# Shaping a minibinder for a probable RNA 2-phosphotransferase

The target is a probable RNA 2-phosphotransferase from Pirellulaceae, or possibly one domain of it.

Target sequence: MIPLTNHPATEKPPVFRLGGMNKRLTRISKYLTFILRHAPQSIGLNLDADGFASVDELVSNANASGKSITVEQVHQVVAGHETPMFALSDDGQRIQAL

Starting minibinder, 86 residues: DNAKKIRKALPAIYIVIFKALQDLVDSEDDKAYEKFGEAIAEALKKNGVSDKLVNLFKEKYGQLDEDASIDVVIDIVKEILKAKFQ

Predicted structure:
């Protein structure tokens, strides 16, 4: 067991939040969940047999319909959920909804 | 069978959910989540769902936190369609 003795209790929160999702990332998460779990055909996305899709293809196809979603935002959504909702492949290039 | 009727009705509503999700993601409006639910309610009404059942959707949707998964919203839509086809 490693003690944590250096936690800053009074750190100012206004610029950046660690480990959390802001409102925009939460809304992107809803969009990703809908696409990956219910309607990948809405953006012409192809899932493999295990339910994985290319992150680059997801972002490219979503942005063709007028979204400004970035690969970084997708990764932030994946990492931002306290209970995992998505999984990335080891190289971070493919995504599935759990 | 009612399951077949639901499966045939759901794609038209999914088209509206998709478009409403695009609007939600792009919005800076504090009322965007409310507008998202209103778009779905209107889609239900346009697809023959009674005012009573549309109001039931609105009630259940209004009890959700914005953090609720889209799966919960979709489950409410399916519940409403199941009641329509009883």
């Amino acid at each position: 067991m490693i003690p944590l003795t250096n936690h800053p209790a009074t750190e100012k929160p206004p610029v950046f939040r660690l480990g959390g999702m802001n409102k925009r990332l939460t809304r992107i998460s809803k969009y990703l969940t809908f696409i990956l779990r219910h309607a990948p055909q809405s953006i012409g996305l192809n899932l493999d047999a295990d339910g994985f899709a290319s992150v680059d293809e997801l972002v490219s196809n979503a942005n063709a319909s007028g979204k400004s979603i970035t690969v970084e935002q997708v990764h932030q959504v994946v990492a931002g959920h306290e209970t995992p909702m998505f999984a990335l492949s080891d190289d971070g290039q493919r995504i599935q909804a759990l | 069978d009612n399951a077949k009727k639901i499966r045939k009705a759901l794609p038209a509503i999914y088209i509206v959910i998709f478009k409403a999700l695009q609007d939600l993601v792009d919005s800076e409006d504090d009322k965007a989540y409310e507008k998202f639910g209103e778009a779905i309610a209107e889609a239900l009404k346009k697809n023959g769902v009674s005012d009573k059942l549309v109001n039931l959707f609105k009630e259940k949707y209004g009890q959700l936190d914005e953090d609720a998964s889209i799966d919960v919203v979709i489950d409410i839509v399916k519940e409403i369609l199941k009641a329509k086809f009883q």

The target site is mostly helical. It offers aromatic surface at Tyr31 and Phe34, along with positive charges at Lys23, Arg27, Lys30, Arg37 and, in a loop, Lys67. The binder meets it chiefly through helix 1, with further contacts from helices 2 and 4 and its loops.

Every structure here, and every gain, loss or lack of change, is computed rather than measured. Each candidate makes one replacement in the template, meaning the best design so far, and is compared with it.

## Asp29Val

Would you expect Asp29Val to help this binder engage the target?

Result: No, predicted engagement seems unaffected. This binder loop position only grazes target Arg27, whether it holds aspartate or valine, so the acidic side chain appears to contribute little. The starting design remains the template.

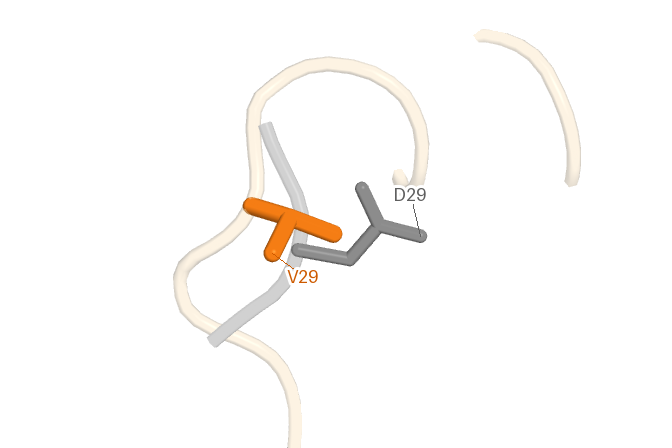
Asp29Val, with the old side chain gray and the new one orange; target residues are blue in close-ups, but none is near enough to draw here. Dashes in these pictures mark polar contacts in a single prediction; the text counts only contacts that most of the models share.

## Gln22Phe

Is the Gln22Phe candidate predicted to strengthen or weaken binding?

Result: It is predicted to weaken binding greatly. In binder helix 1, glutamine hydrogen-bonds to target Ser65 and rests against Lys67. Phenylalanine keeps a backbone hydrogen bond to Lys67 but loses the Ser65 bond, lying against target Ser65, Gly66 and Lys67. A bulky, nonpolar ring may fit this polar loop poorly, and Gln22 stays.

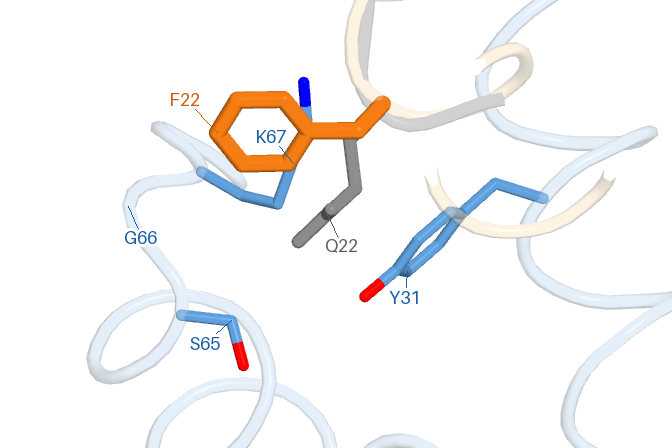
Gln22Phe beside target Tyr31, Ser65, Gly66 and Lys67.

## Tyr33Glu

Which direction does predicted binding move with Tyr33Glu?

Result: Upward. Tyrosine in binder helix 2 leans on target Lys30, whereas glutamate forms salt bridges with target Lys23 and Arg27. Nearby pairings shift too: binder Glu66 switches from Arg27 to Lys23, and binder Asp30 lets go of Lys23. A carboxylate probably complements this basic patch better than a ring does. This candidate becomes the template.

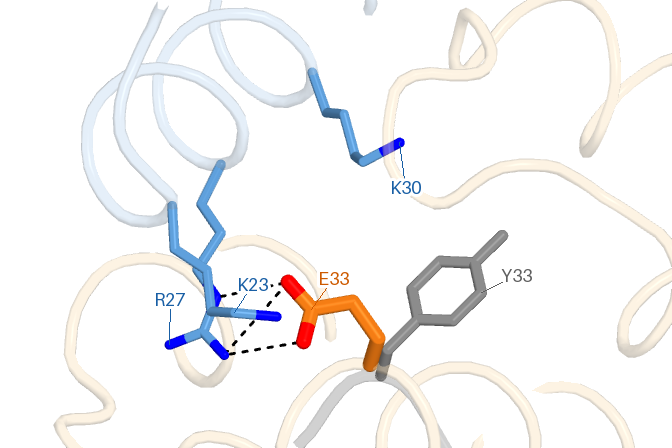
Tyr33Glu with target Lys23, Arg27 and Lys30.

## Ile70Tyr

Can you determine whether predicted binding rises after Ile70Tyr?

Result: No, it falls sharply. From binder helix 4, both side chains touch target Lys30, Thr33 and Phe34. The losses lie in helix 1, where binder Phe18 and Leu21 leave target Tyr31 and binder Val25 leaves target Arg27. The larger ring may wedge the surfaces apart, so a replacement can keep its own partners while costing others theirs. Ile70 stays.

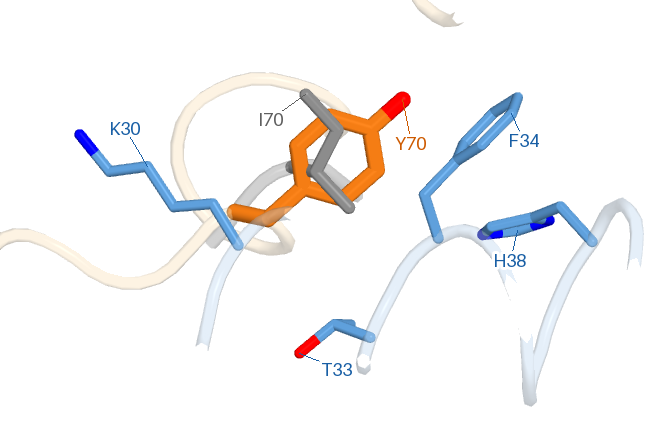
Ile70Tyr near target Lys30, Thr33, Phe34 and His38.

## Leu21Thr

Would you expect Leu21Thr to help the binder engage?

Result: No, it is predicted to hinder engagement severely. Leucine in binder helix 1 nestles against target Lys30, Tyr31 and Phe34, while threonine reaches only Tyr31. Binder Phe18 also loses target Tyr31, and binder Val25 loses target Arg27. The shorter, more polar side chain probably leaves the hydrophobic center underfilled. The template keeps Leu21.

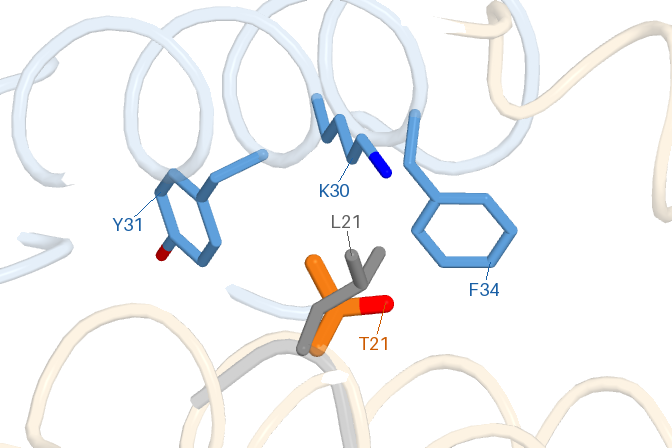
Leu21Thr facing target Lys30, Tyr31 and Phe34.

## Asp71Lys

Is Asp71Lys predicted to strengthen or weaken binding?

Result: Neither; predicted binding stays about the same. Aspartate in binder helix 4 makes a salt bridge with target Arg37 and a hydrogen bond to target His38. Lysine gives up both, though it still touches Arg37. The contacts do not explain why reversing the charge costs so little. The template is unchanged.

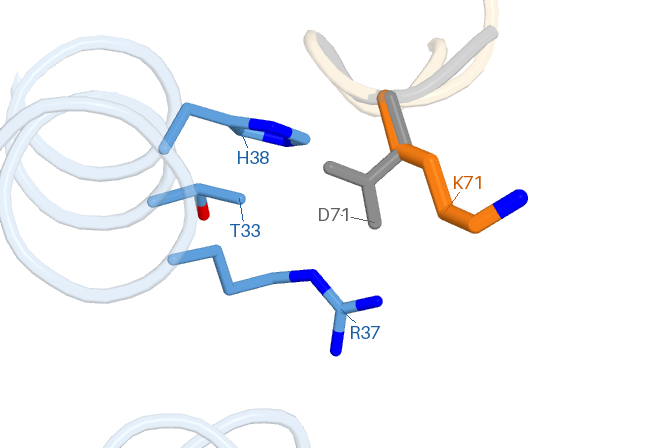
Asp71Lys alongside target Thr33, Arg37 and His38.

## Glu33Ser

Which way does computed binding move with Glu33Ser?

Result: Downward. Glutamate in binder helix 2 pairs with target Lys23 and Arg27, but serine makes no lasting contact with the target. This suggests that the earlier gain comes from glutamate's charge and reach, beyond simply removing tyrosine. Glu33 is retained.

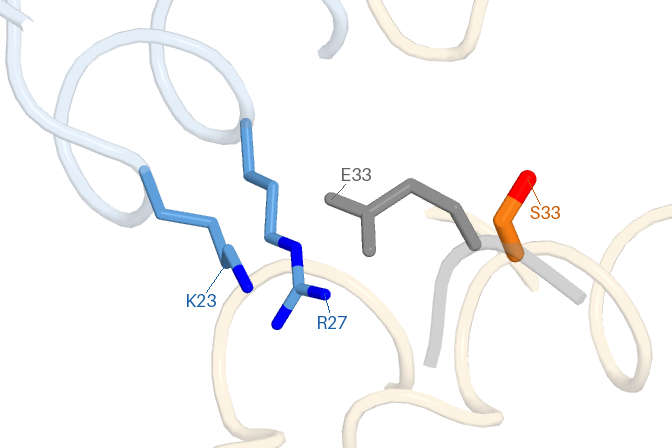
Glu33Ser with target Lys23 and Arg27.

## Glu66Asp

Does predicted binding rise after Glu66Asp?

Result: No, it stays flat. In this binder loop, either acid makes a salt bridge with target Lys23 and a backbone hydrogen bond to target Lys30. The loop apparently accommodates a side chain one carbon shorter, and the template keeps Glu66.

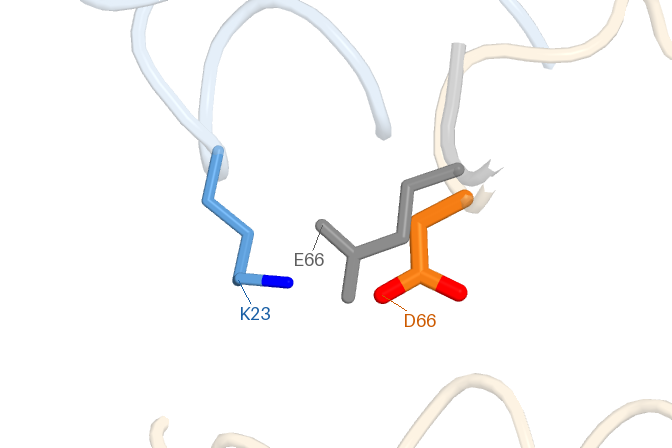
Glu66Asp next to target Lys23.

## Val25Trp

Would you expect Val25Trp to improve engagement?

Result: No, it is expected to hinder it. Valine in binder helix 1 sits against target Arg27, Ile28, Tyr31 and Ile69. Tryptophan adds target Lys67 but loses the Arg27 contact and a backbone hydrogen bond to target Arg24, while binder Glu33 parts from target Lys23. The large indole may be too bulky to settle here. Val25 stays.

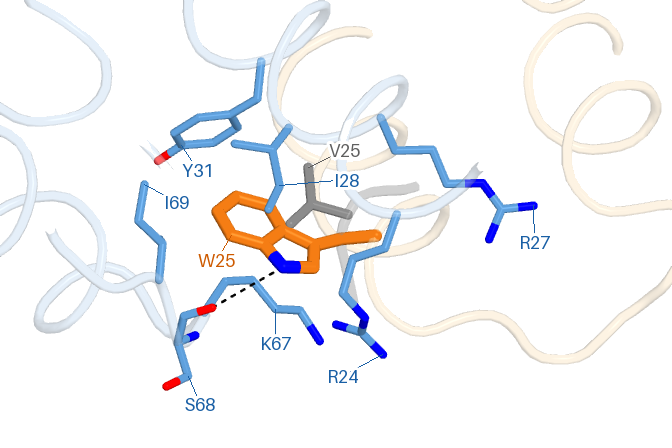
Val25Trp among target Arg24, Arg27, Ile28, Tyr31, Lys67 and Ile69.

## Asp26Trp

Is the Asp26Trp candidate predicted to bind more strongly or more weakly?

Result: Neither; the prediction is about the same. Aspartate in binder helix 1 touches target Lys67 and shares a backbone hydrogen bond with it. Tryptophan loses that bond and lies against target Lys67 and Ser68. There seems to be room for bulk here but no reward for it, and the template stands.

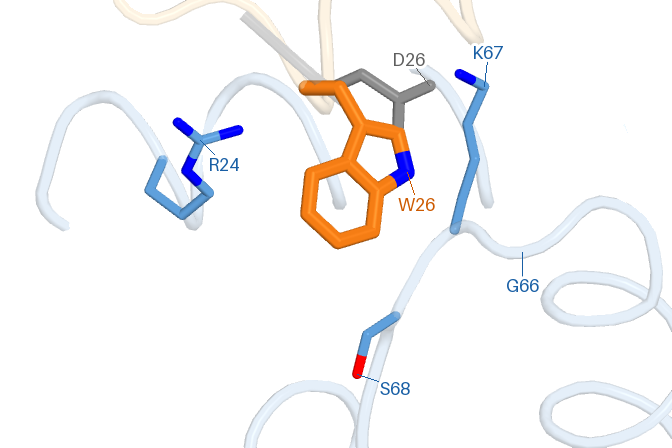
Asp26Trp near target Arg24, Gly66, Lys67 and Ser68.

## Glu66Trp

Which direction does modelled binding move with Glu66Trp?

Result: Nowhere; it stays flat. This binder loop residue trades its salt bridge with target Lys23 for packing against target Lys23 and Thr26, and keeps its backbone hydrogen bond to target Lys30. Binder Glu33 loses its own Lys23 bridge, and binder Ala68 its bond to Lys30. New packing may offset these losses. The replacement is not carried forward.

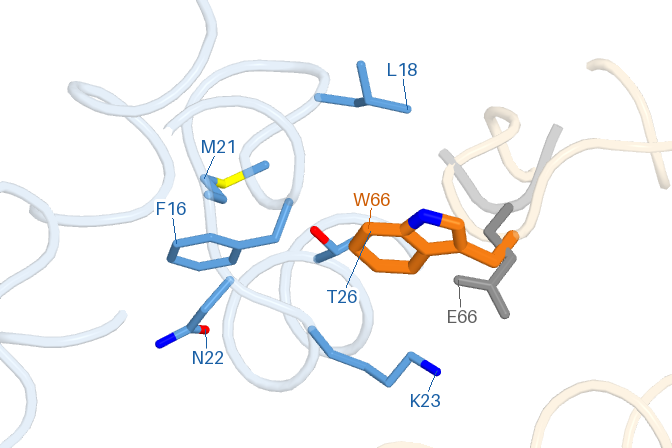
Glu66Trp with target Phe16, Leu18, Met21, Asn22, Lys23 and Thr26.

## Ile17Val

Can you tell whether predicted binding rises after Ile17Val?

Result: No, it holds level. Both residues reach target Phe34 from binder helix 1. Valine is smaller but still branched and hydrophobic, which seems sufficient for this contact. The template retains Ile17.

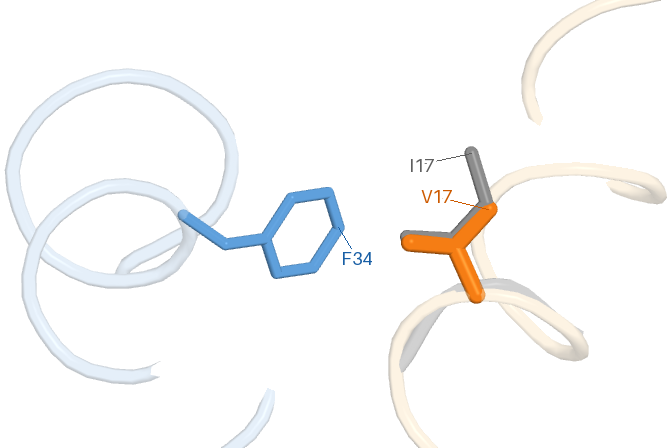
Ile17Val beside target Phe34.

## Gln22Gly

Would you expect Gln22Gly to help the binder engage the target?

Result: No, predicted engagement is essentially unchanged. Removing this side chain from binder helix 1 removes its hydrogen bond to target Ser65, while glycine makes a backbone hydrogen bond to target Lys67. The Ser65 bond therefore looks dispensable, which points to bulk as the likelier problem with phenylalanine. Gln22 remains in the template.

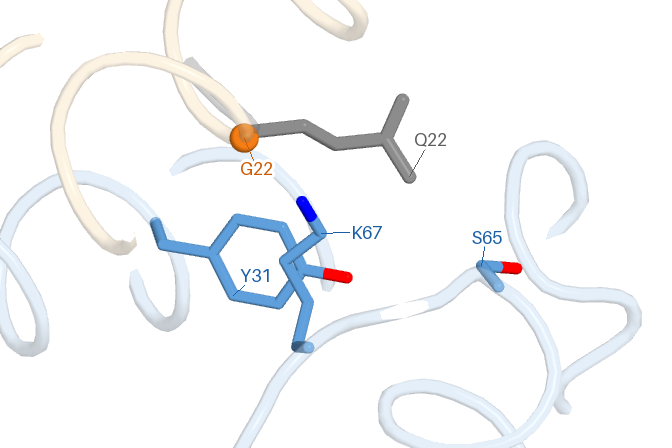
Gln22Gly near target Tyr31, Ser65 and Lys67.

## Val25Asp

Is Val25Asp predicted to strengthen or weaken binding?

Result: Neither; predicted binding is much the same. This position in binder helix 1 gives up packing against target Arg27, Ile28, Tyr31 and Ile69 and forms a salt bridge with target Lys67. Binder Leu21 also gains a backbone hydrogen bond to that lysine. A compact acid may thus compensate for lost packing in a way that bulky tryptophan cannot. The template keeps valine.

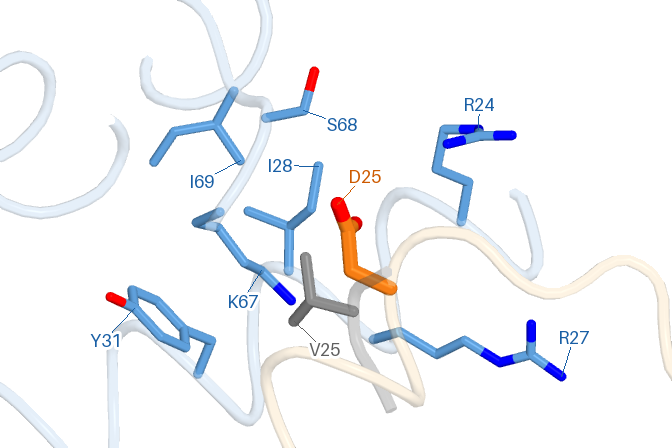
Val25Asp among target Arg24, Arg27, Ile28, Tyr31, Lys67 and Ile69.

## Phe18His

Which direction does predicted binding move with Phe18His?

Result: Upward. Phenylalanine in binder helix 1 contacts target Tyr31, Phe34, Ile35, Ser42 and Ile43. Histidine keeps all but Ile35 and adds a hydrogen bond to Tyr31. Its ring probably suits this partly polar surface because it can pack while offering a nitrogen for hydrogen bonding. This candidate becomes the template, carrying Glu33 with it.

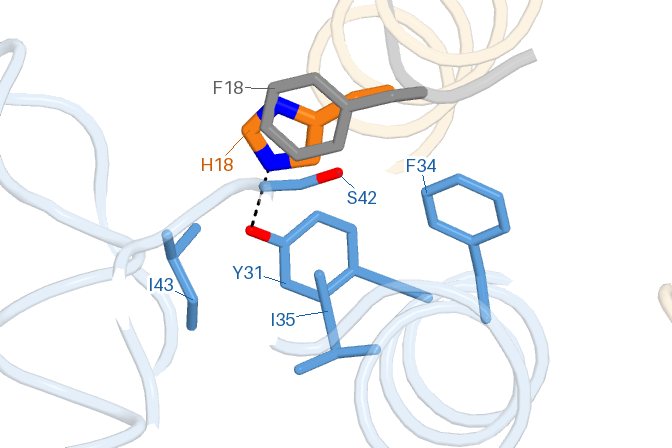
Phe18His facing target Tyr31, Phe34, Ile35, Ser42 and Ile43.

## Ile74Phe

Does computed binding rise after Ile74Phe?

Result: No, it falls. Either side chain touches target Phe34 and His38 from binder helix 4. With phenylalanine, however, binder Ile70 loses contact with Phe34, and binder Asp71 no longer rests against target Arg37. The ring may displace its neighbors, so Ile74 stays.

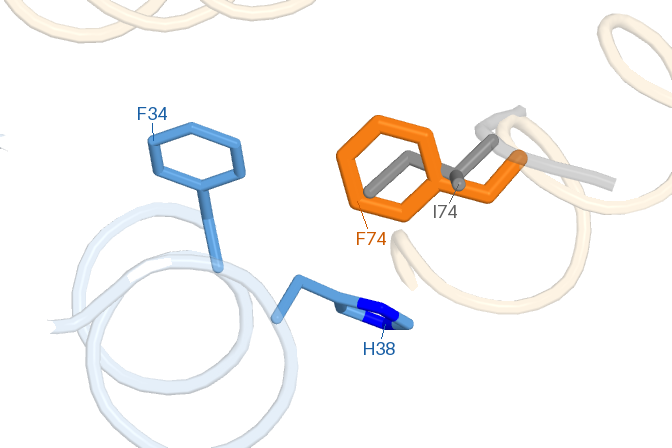
Ile74Phe beside target Phe34 and His38.

## The design with Phe18His/Tyr33Glu

The best design overall carries Phe18His/Tyr33Glu. It is predicted to be far better than the starting binder, and its interface is modelled with confidence.

Final sequence: DNAKKIRKALPAIYIVIHKALQDLVDSEDDKAEEKFGEAIAEALKKNGVSDKLVNLFKEKYGQLDEDASIDVVIDIVKEILKAKFQ

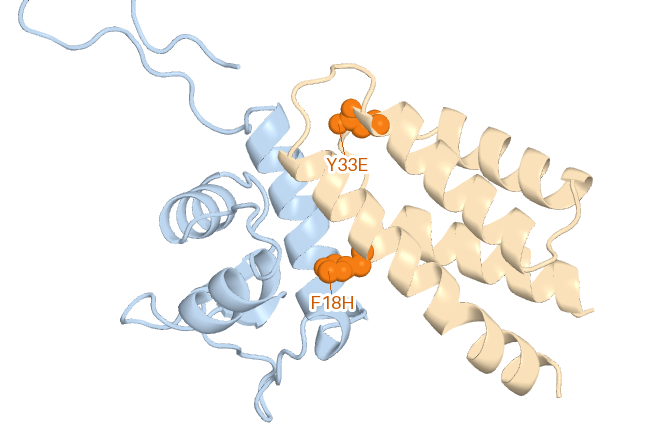
The whole final complex, with the target pale blue, the binder pale orange and the Phe18His/Tyr33Glu side chains as orange spheres.

## What this target wants from a binder

The predictions favor a closely fitted hydrophobic center around target Tyr31 and Phe34. Binder Leu21 spans both rings, while Ile70 and Ile74 meet Phe34 from helix 4, and either isoleucine or valine serves at position 17. At binder position 18, they prefer histidine, a ring that both packs and hydrogen-bonds to target Tyr31.

They also favor glutamate at binder position 33, facing the target's basic patch. Its salt bridge with target Arg27 persists in the final design, though the one with Lys23 does not. Other charge pairs seem less important, since binder positions 66 and 71 can each lose theirs with little predicted effect. Binder positions 26 and 29 likewise tolerate losing their acids.

The predictions argue against shrinking binder Leu21 to threonine or Glu33 to serine, and against aromatic bulk at binder positions 22, 25, 70 and 74, most strongly at 22 and 70. On this target, they reward matching the local charge and hydrogen bonding while preserving the fit of the center.